# A nanobody on the strands of a bacterial PH domain

The starting design is a nanobody that lies across the β-strands of a PH domain-containing protein from Bacillaceae. All structures and binding outcomes described here are computed predictions, not measurements.

Target sequence: MTNHQRHDNHILAKQEIIIIEQKIEWFEKKQVTYQDFIYLYSNSLKTSGHVYPLNEVFDISYRWSKGQIGFLYIHTTGGVRTFHIQSDPRFFISEFRRTSHL

Starting nanobody: EVQLVESGGGVVQPGGSLRLSCAASGFTVSTSIMYWYRQAAGIERELIAAITSNGFIYYVDSVKGRFTISRDNSENTMYLQMNSLRAEDTGLYYCARFDGDLFTGTDDTSNLASWGQGTLVTVSS

Predicted starting complex, target first:
């Protein structure tokens, strides 16, 4: 009897995020920004640094307006994880809800 | 101004029941992501139940089947019905509400919530 215990290799949706890093060069602080993504799979959300099993994620919400940097909130059993976003997350959130709650 | 006020705590024997209330003002409970946490002496706060704006409900395994989260729009109040109480349920119980407006964008903010003062539950035996 087979189970759905492994991660699906198909990306169902992705959301662009912005990574902000602080660097010290020549005695000065600099902010360095770069693009990354959150990927939705059938049983997880993945970033380059972390995997969030969907059974531990009970919602995704956001605060974003066109032309602005906004925020994406991943609500997990271990707390809220926040990400900076520059694009409309509504499609990504709708795919998450379809995948995890239906 | 956002306020959350817990009530209904008390002393109860093992196997007993209590109903906790979280009266809210400054926001609408039925469209918010709301939590119940508990804190036993010497232990960090533990998320025990949550209810989302869409009505999805989470319980930690140790309370499933014994505790029930609910809300009442007419009273703007969230509840926690606690049945079959055990000594290990003793602690300070908090309600909380997710508040994205608390995020400033640069600090570590793994928990963005407005909190009540807590109500004490003691299960004596």
């Amino acid at each position: 009897m087979t189970n759905h215990q492994r991660h699906d290799n198909h990306i169902l949706a992705k959301q662009e995020i912005i990574i902000i890093e602080q660097k010290i060069e020549w005695f000065e602080k600099k902010q360095v920004t770069y693009q990354d993504f959150i990927y939705l799979y059938s049983n997880s959300l993945k970033t380059s640094g972390h995997v969030y099993p969907l059974n531990e994620v009970f919602d995704i919400s956001y605060r974003w307006s066109k032309g602005q940097i906004g925020f994406l909130y991943i609500h997990t059993t271990g707390g809220v994880r926040t990400f900076h976003i520059q694009s409309d997350p509504r499609f990504f959130i709708s795919e998450f809800r379809r995948t995890s709650h239906l | 101004e956002v306020q959350l006020v817990e009530s209904g705590g008390g002393v109860v024997q093992p196997g007993g029941s209590l109903r906790l209330s979280c009266a809210a003002s400054g926001f609408t409970v039925s469209t918010s992501i709301m939590y119940w946490y508990r804190q036993a002496a010497g232990i960090e706060r533990e998320l025990i139940a949550a209810i989302t704006s869409n009505g999805f409900i989470y319980y930690v395994d140790s309370v499933k089947g014994r505790f029930t989260i609910s809300r009442d729009n007419s009273e703007n109040t969230m509840y926690l019905q606690m049945n079959s109480l055990r000594a290990e349920d003793t602690g300070l119980y908090y309600c909380a509400r997710f508040d994205g407006d608390l995020f400033t964008g640069t600090d570590d903010t793994s928990n963005l919530a407005s909190w009540g003062q807590g109500t004490l539950v003691t299960v004596s035996s």

Residues are numbered sequentially along each chain, not by an antibody scheme. Binder Tyr35 in CDR1 and Ala50, Thr52 and Phe56 in CDR2 gather around target Phe58, with Thr52 also reaching target Asp59. Binder Ile33 rests on target His75, and binder Tyr58 on target Thr77.

In CDR3, Phe98 lies against target Tyr73, His75 and Val80, and Phe103 against target Phe71, Tyr73 and Thr82. The backbone of binder Gly100 hydrogen-bonds to target Arg63 and Tyr73, while binder Asp101 forms a salt bridge with that arginine. Each round edits the template, meaning the best design so far.

## Round 1: Y58L/G105P

Y58L/G105P leaves the predicted hold on the target far looser. In the template, binder Tyr58 rests on target Thr77, and Gly105 grazes target Phe71 and His84. The variant cannot be placed reliably, so the effects of a lost ring and a stiffer loop remain unresolved.

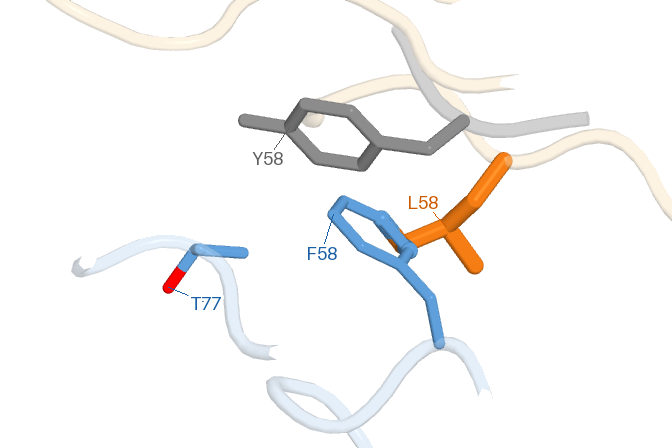
Y58L beside target Phe58 and Thr77, with the old side chain gray, the new one orange and target residues blue. Throughout, dashed lines are the polar contacts of just the one model drawn; some don't hold up in repeat predictions, and the text doesn't count them.

## Round 2: F103V

The F103V variant is predicted to associate less readily than the template. Binder Phe103 spans target Phe71, Tyr73 and Thr82. A short, branched valine probably cannot cover that surface, though no dependable pose confirms this.

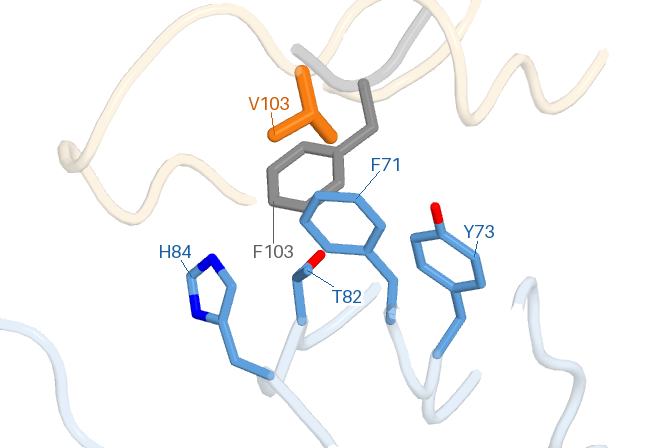
F103V with target Phe71, Tyr73, Thr82 and His84.

## Round 3: N54R

The N54R variant is predicted to bind better and becomes the template. Binder Asn54 only brushes target Arg97, whereas arginine lies against it, bringing two positive charges close. Meanwhile binder Asp101 loses its salt bridge, and Phe103 leaves target Tyr73 and Thr82. Arginines can stack despite their charge, but these contacts do not readily explain the gain.

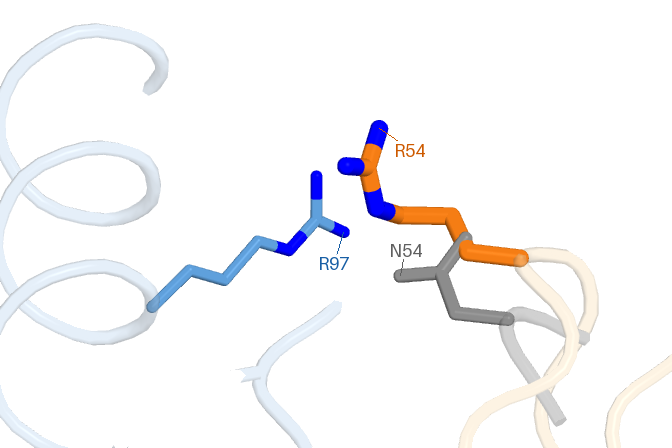
N54R beside target Arg97.

## Round 4: L102W

With L102W, the nanobody is expected to bind far less readily. Binder Leu102 makes only glancing contact with target Arg63, and the variant has no trustworthy pose. The bulky indole may not fit, or may reshape CDR3.

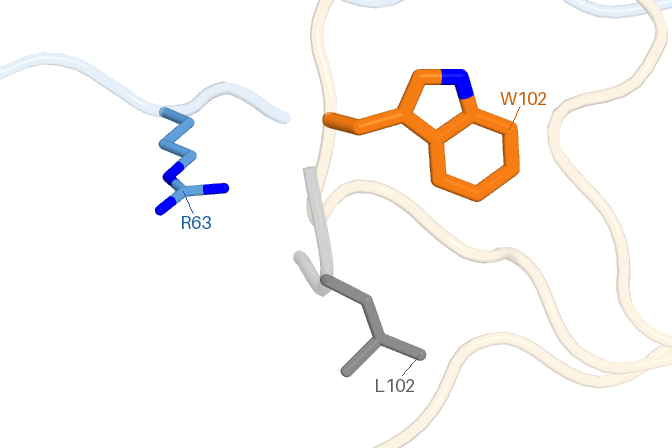
L102W laid onto the template's pose, near target Arg63.

## Round 5: T52S/F56N

Given T52S/F56N, predicted binding drops. Serine preserves the contact of binder Thr52 with target Asp59. Binder Phe56 touches target Phe58 and Leu102, but asparagine keeps only the leucine. Losing the contact between two aromatic rings is the likelier cause, although the edits are not separated.

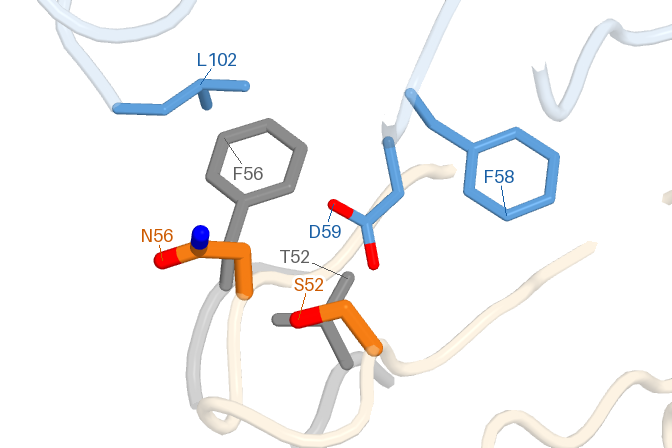
T52S/F56N with target Phe58, Asp59 and Leu102.

## Round 6: T52M/F103Y

For T52M/F103Y, computed binding strength grows, and both edits enter the template. Where binder Thr52 touches only target Asp59, the longer, flexible methionine also reaches target Phe58 and His75. Binder Tyr103 retains the backbone hydrogen bond that Phe103 makes to target Arg63, but loses contact with target Phe71.

Elsewhere, binder Arg54 gains a salt bridge to target Asp59, while binder Tyr35 and Leu47 draw away from target Phe58 and Thr77, respectively. Broader packing and the new charge pair plausibly outweigh the losses, but neither edit can be credited alone.

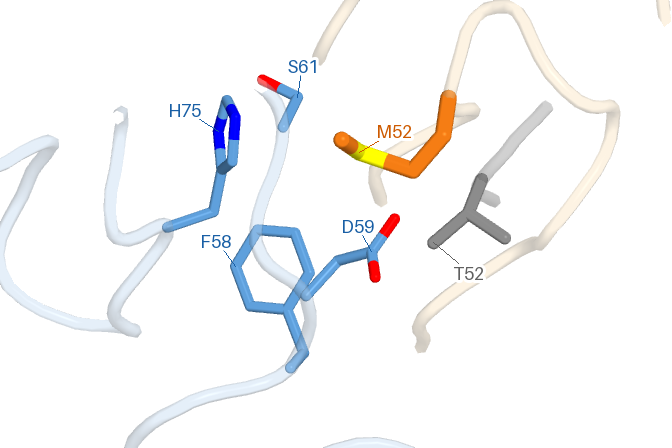
T52M with target Phe58, Asp59, Ser61 and His75.

## Round 7: T106N/L112Q

T106N/L112Q tightens the modelled hold, and the pair is carried forward. Binder position 106 gives up its contact with target Ile20. Binder Gln112 hydrogen-bonds to target Thr82, which leucine only skims.

Binder Tyr103 also settles against that threonine, while binder Asp107 bonds to its backbone and leans on target Arg81. Backbone hydrogen bonds from binder Gly100 to target Tyr73 and from binder Asp101 to target Arg63 disappear. The joint benefit may come from CDR3 regrouping around target Thr82.

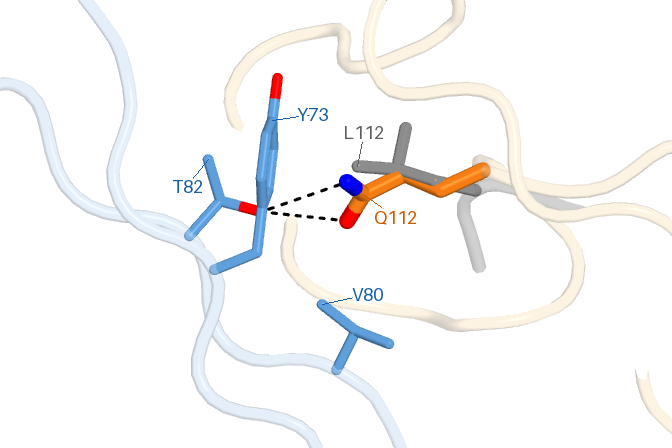
L112Q with target Tyr73, Val80 and Thr82.

## Round 8: R54K/D101L

The R54K/D101L variant is predicted to associate far less readily. Binder Arg54 pairs with target Asp59 and lies against target Arg97, but lysine, despite its matching charge, finds no lasting partner. Binder Asp101, again paired with target Arg63 in this template, becomes a leucine that merely touches it. Removing two salt bridges together probably accounts for the loss.

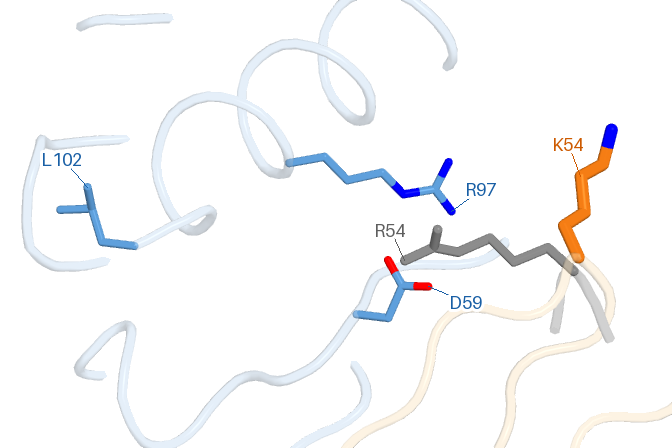
R54K with target Asp59, Arg97 and Leu102.

## Round 9: Y58Q/T109F

The Y58Q/T109F variant is computed to bind far worse. In the template, binder Tyr58 covers target Phe58 and Thr77, and binder Thr109 hydrogen-bonds to the backbone of target Val80. One edit removes a ring and the other trades a small polar side chain for a bulky nonpolar one. Either could matter, and no reliable pose emerges to distinguish them.

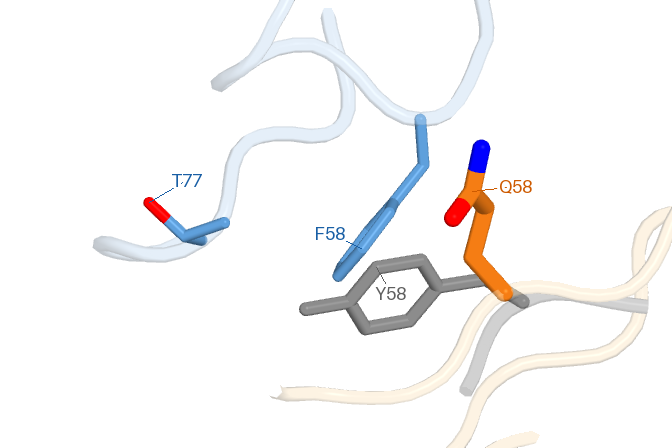
Y58Q beside target Phe58 and Thr77.

## Round 10: Y103L/T109V

With Y103L/T109V, the nanobody is expected to bind less readily. Binder position 103 exchanges target Phe71 and Thr82 for Tyr73. Binder Val109, lacking threonine's hydroxyl, loses the bond to the backbone of target Val80 and touches target Arg81 instead. Binder Asp107 stops packing against that arginine, and both it and Gln112 lose their hydrogen bonds to target Thr82. Together, the edits appear to unsettle the polar network of CDR3.

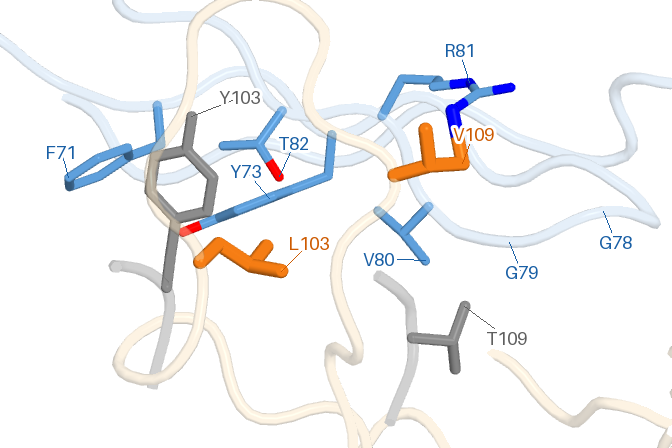
Y103L/T109V with target Phe71, Tyr73 and Gly78 through Thr82.

## Round 11: F56V

F56V leaves the predicted hold far looser. Binder Phe56 fits against target Phe58 and Leu102, whereas valine scarcely reaches target Phe58 and Asp59. This single edit suggests that hydrophobicity is not enough here without the reach and flat face of the ring.

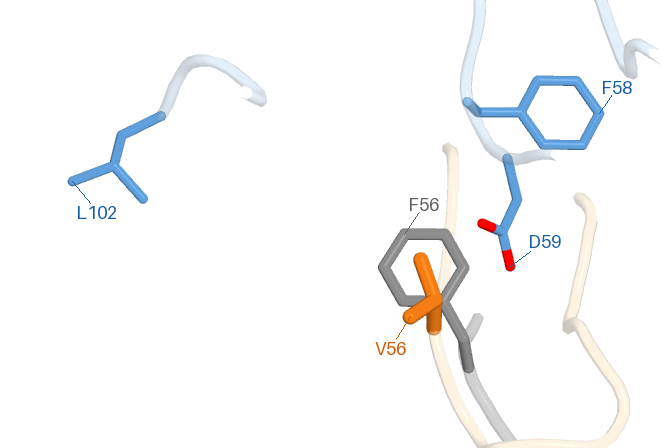
F56V with target Phe58, Asp59 and Leu102.

## Round 12: F98G/D107P

The F98G/D107P variant is predicted to associate far less readily. Glycine deletes the binder ring that covers target Tyr73, His75 and Val80. Proline constrains the loop and removes the aspartate that engages target Arg81 and the backbone of Thr82. Both are plausible causes, and the variant's placement is too uncertain to say more.

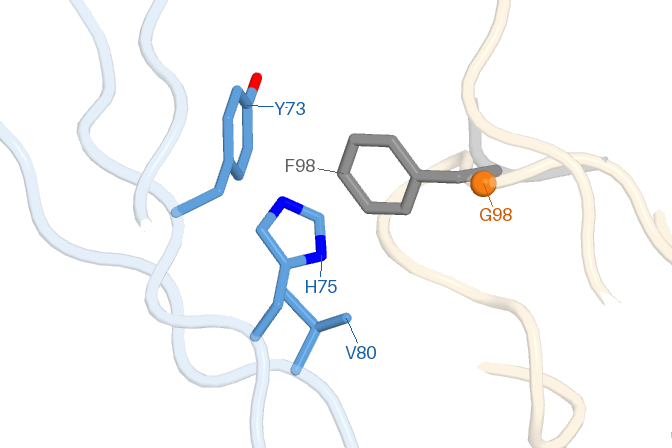
F98G laid onto the template's pose, with target Tyr73, His75 and Val80.

## Round 13: D107S

The D107S variant is predicted to bind about as well, and the template keeps its aspartate. Serine gives up the salt bridge and packing with target Arg81, but makes a backbone hydrogen bond with it and still bonds to the backbone of target Thr82. Binder Tyr103 also gains contact with target His84. The charge therefore seems dispensable when hydrogen bonding survives.

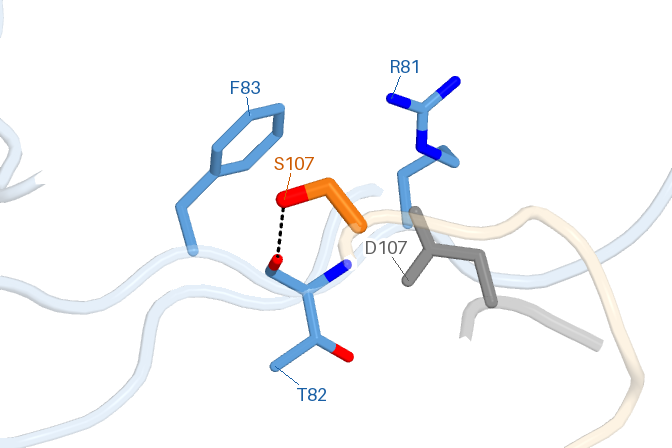
D107S, with the old binder laid onto the new pose, beside target Arg81, Thr82 and Phe83.

## Round 14: Y35H/G100S

With Y35H/G100S, the nanobody is expected to bind far less readily. Binder Tyr35 only grazes target His75 and Val80, as binder Gly100 does target Tyr73, and the variant yields no credible pose. Such light contacts do not explain the loss. These residues may instead support the shape of CDR3.

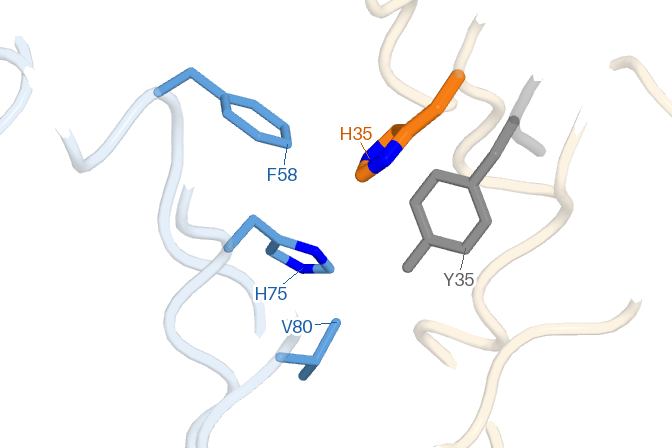
Y35H with target Phe58, His75 and Val80.

## Round 15: Y35H/Y58F

Given Y35H/Y58F, predicted binding drops steeply. Phenylalanine at binder position 58 preserves the packing against target Phe58 and Thr77, while binder His35 makes no persistent contact. The contacts change too little to explain the result. Suspicion falls on Y35H, shared with the previous round, although neither round isolates it.

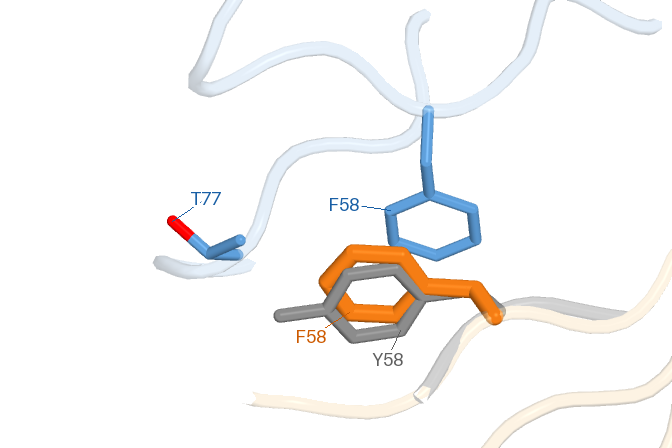
Y58F beside target Phe58 and Thr77.

## Round 16: F56W

For F56W, computed binding strength shrinks. Binder Trp56 still touches target Leu102, but replaces packing against target Phe58 with a hydrogen bond to its backbone. As with asparagine and valine at this position, weaker contact with that target ring is the likely cost, and the new bond does not appear to repay it.

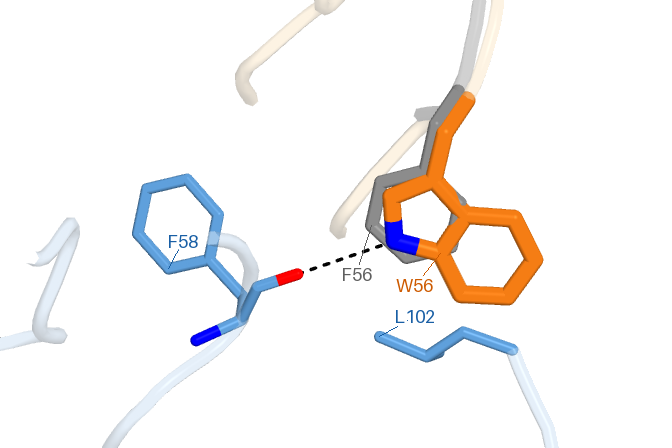
F56W with target Phe58 and Leu102.

## The best-ranked design

The best variant of the series carries T52M/N54R/F103Y/T106N/L112Q, from rounds 3, 6 and 7. It is predicted to bind far better than the start, with moderate confidence in the modelled interface.

Final nanobody: EVQLVESGGGVVQPGGSLRLSCAASGFTVSTSIMYWYRQAAGIERELIAAIMSRGFIYYVDSVKGRFTISRDNSENTMYLQMNSLRAEDTGLYYCARFDGDLYTGNDDTSNQASWGQGTLVTVSS

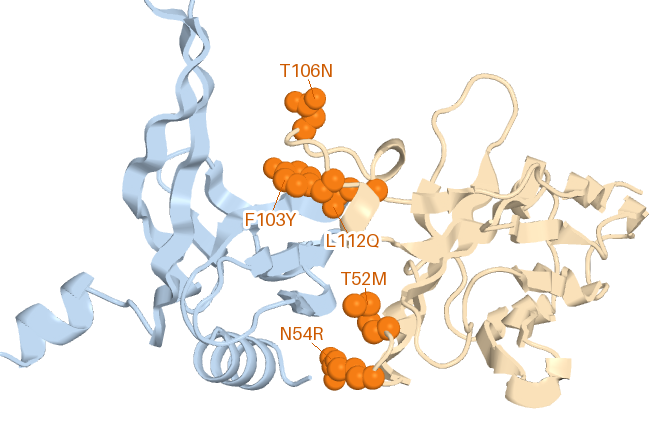
The whole final complex, with the target pale blue, the binder pale orange and side chains that differ from the start as orange spheres.

## What this target wants from a binder

The predictions favor close nonpolar packing around target Phe58, supplied by binder Leu47, Ala50, Met52, Phe56 and Tyr58. The evidence is clearest at position 56, where phenylalanine outranks both smaller valine and larger tryptophan. Across the neighboring strands, the favored design sets binder Ile33 on target His75, binder Phe98 over target Tyr73, His75 and Val80, and an aromatic ring at 103 against target Phe71 and Thr82.

Around this packing, the predictions favor polar partners: binder Arg54 for target Asp59, binder Asp101 for target Arg63, and hydrogen-bonding side chains at binder positions 107, 109 and 112 along the target strand from Val80 to Thr82. Serine serves about as well as aspartate at 107.

Single edits argue against valine at binder position 56 or 103 and tryptophan at 56 or 102. Paired edits, whose effects cannot be apportioned, advise caution in replacing binder Tyr35, Arg54, Tyr58, Phe98, Gly100, Asp101 or Thr109, and in placing proline at 105 or 107. In these predictions, a residue that hardly meets the target is not necessarily free to change.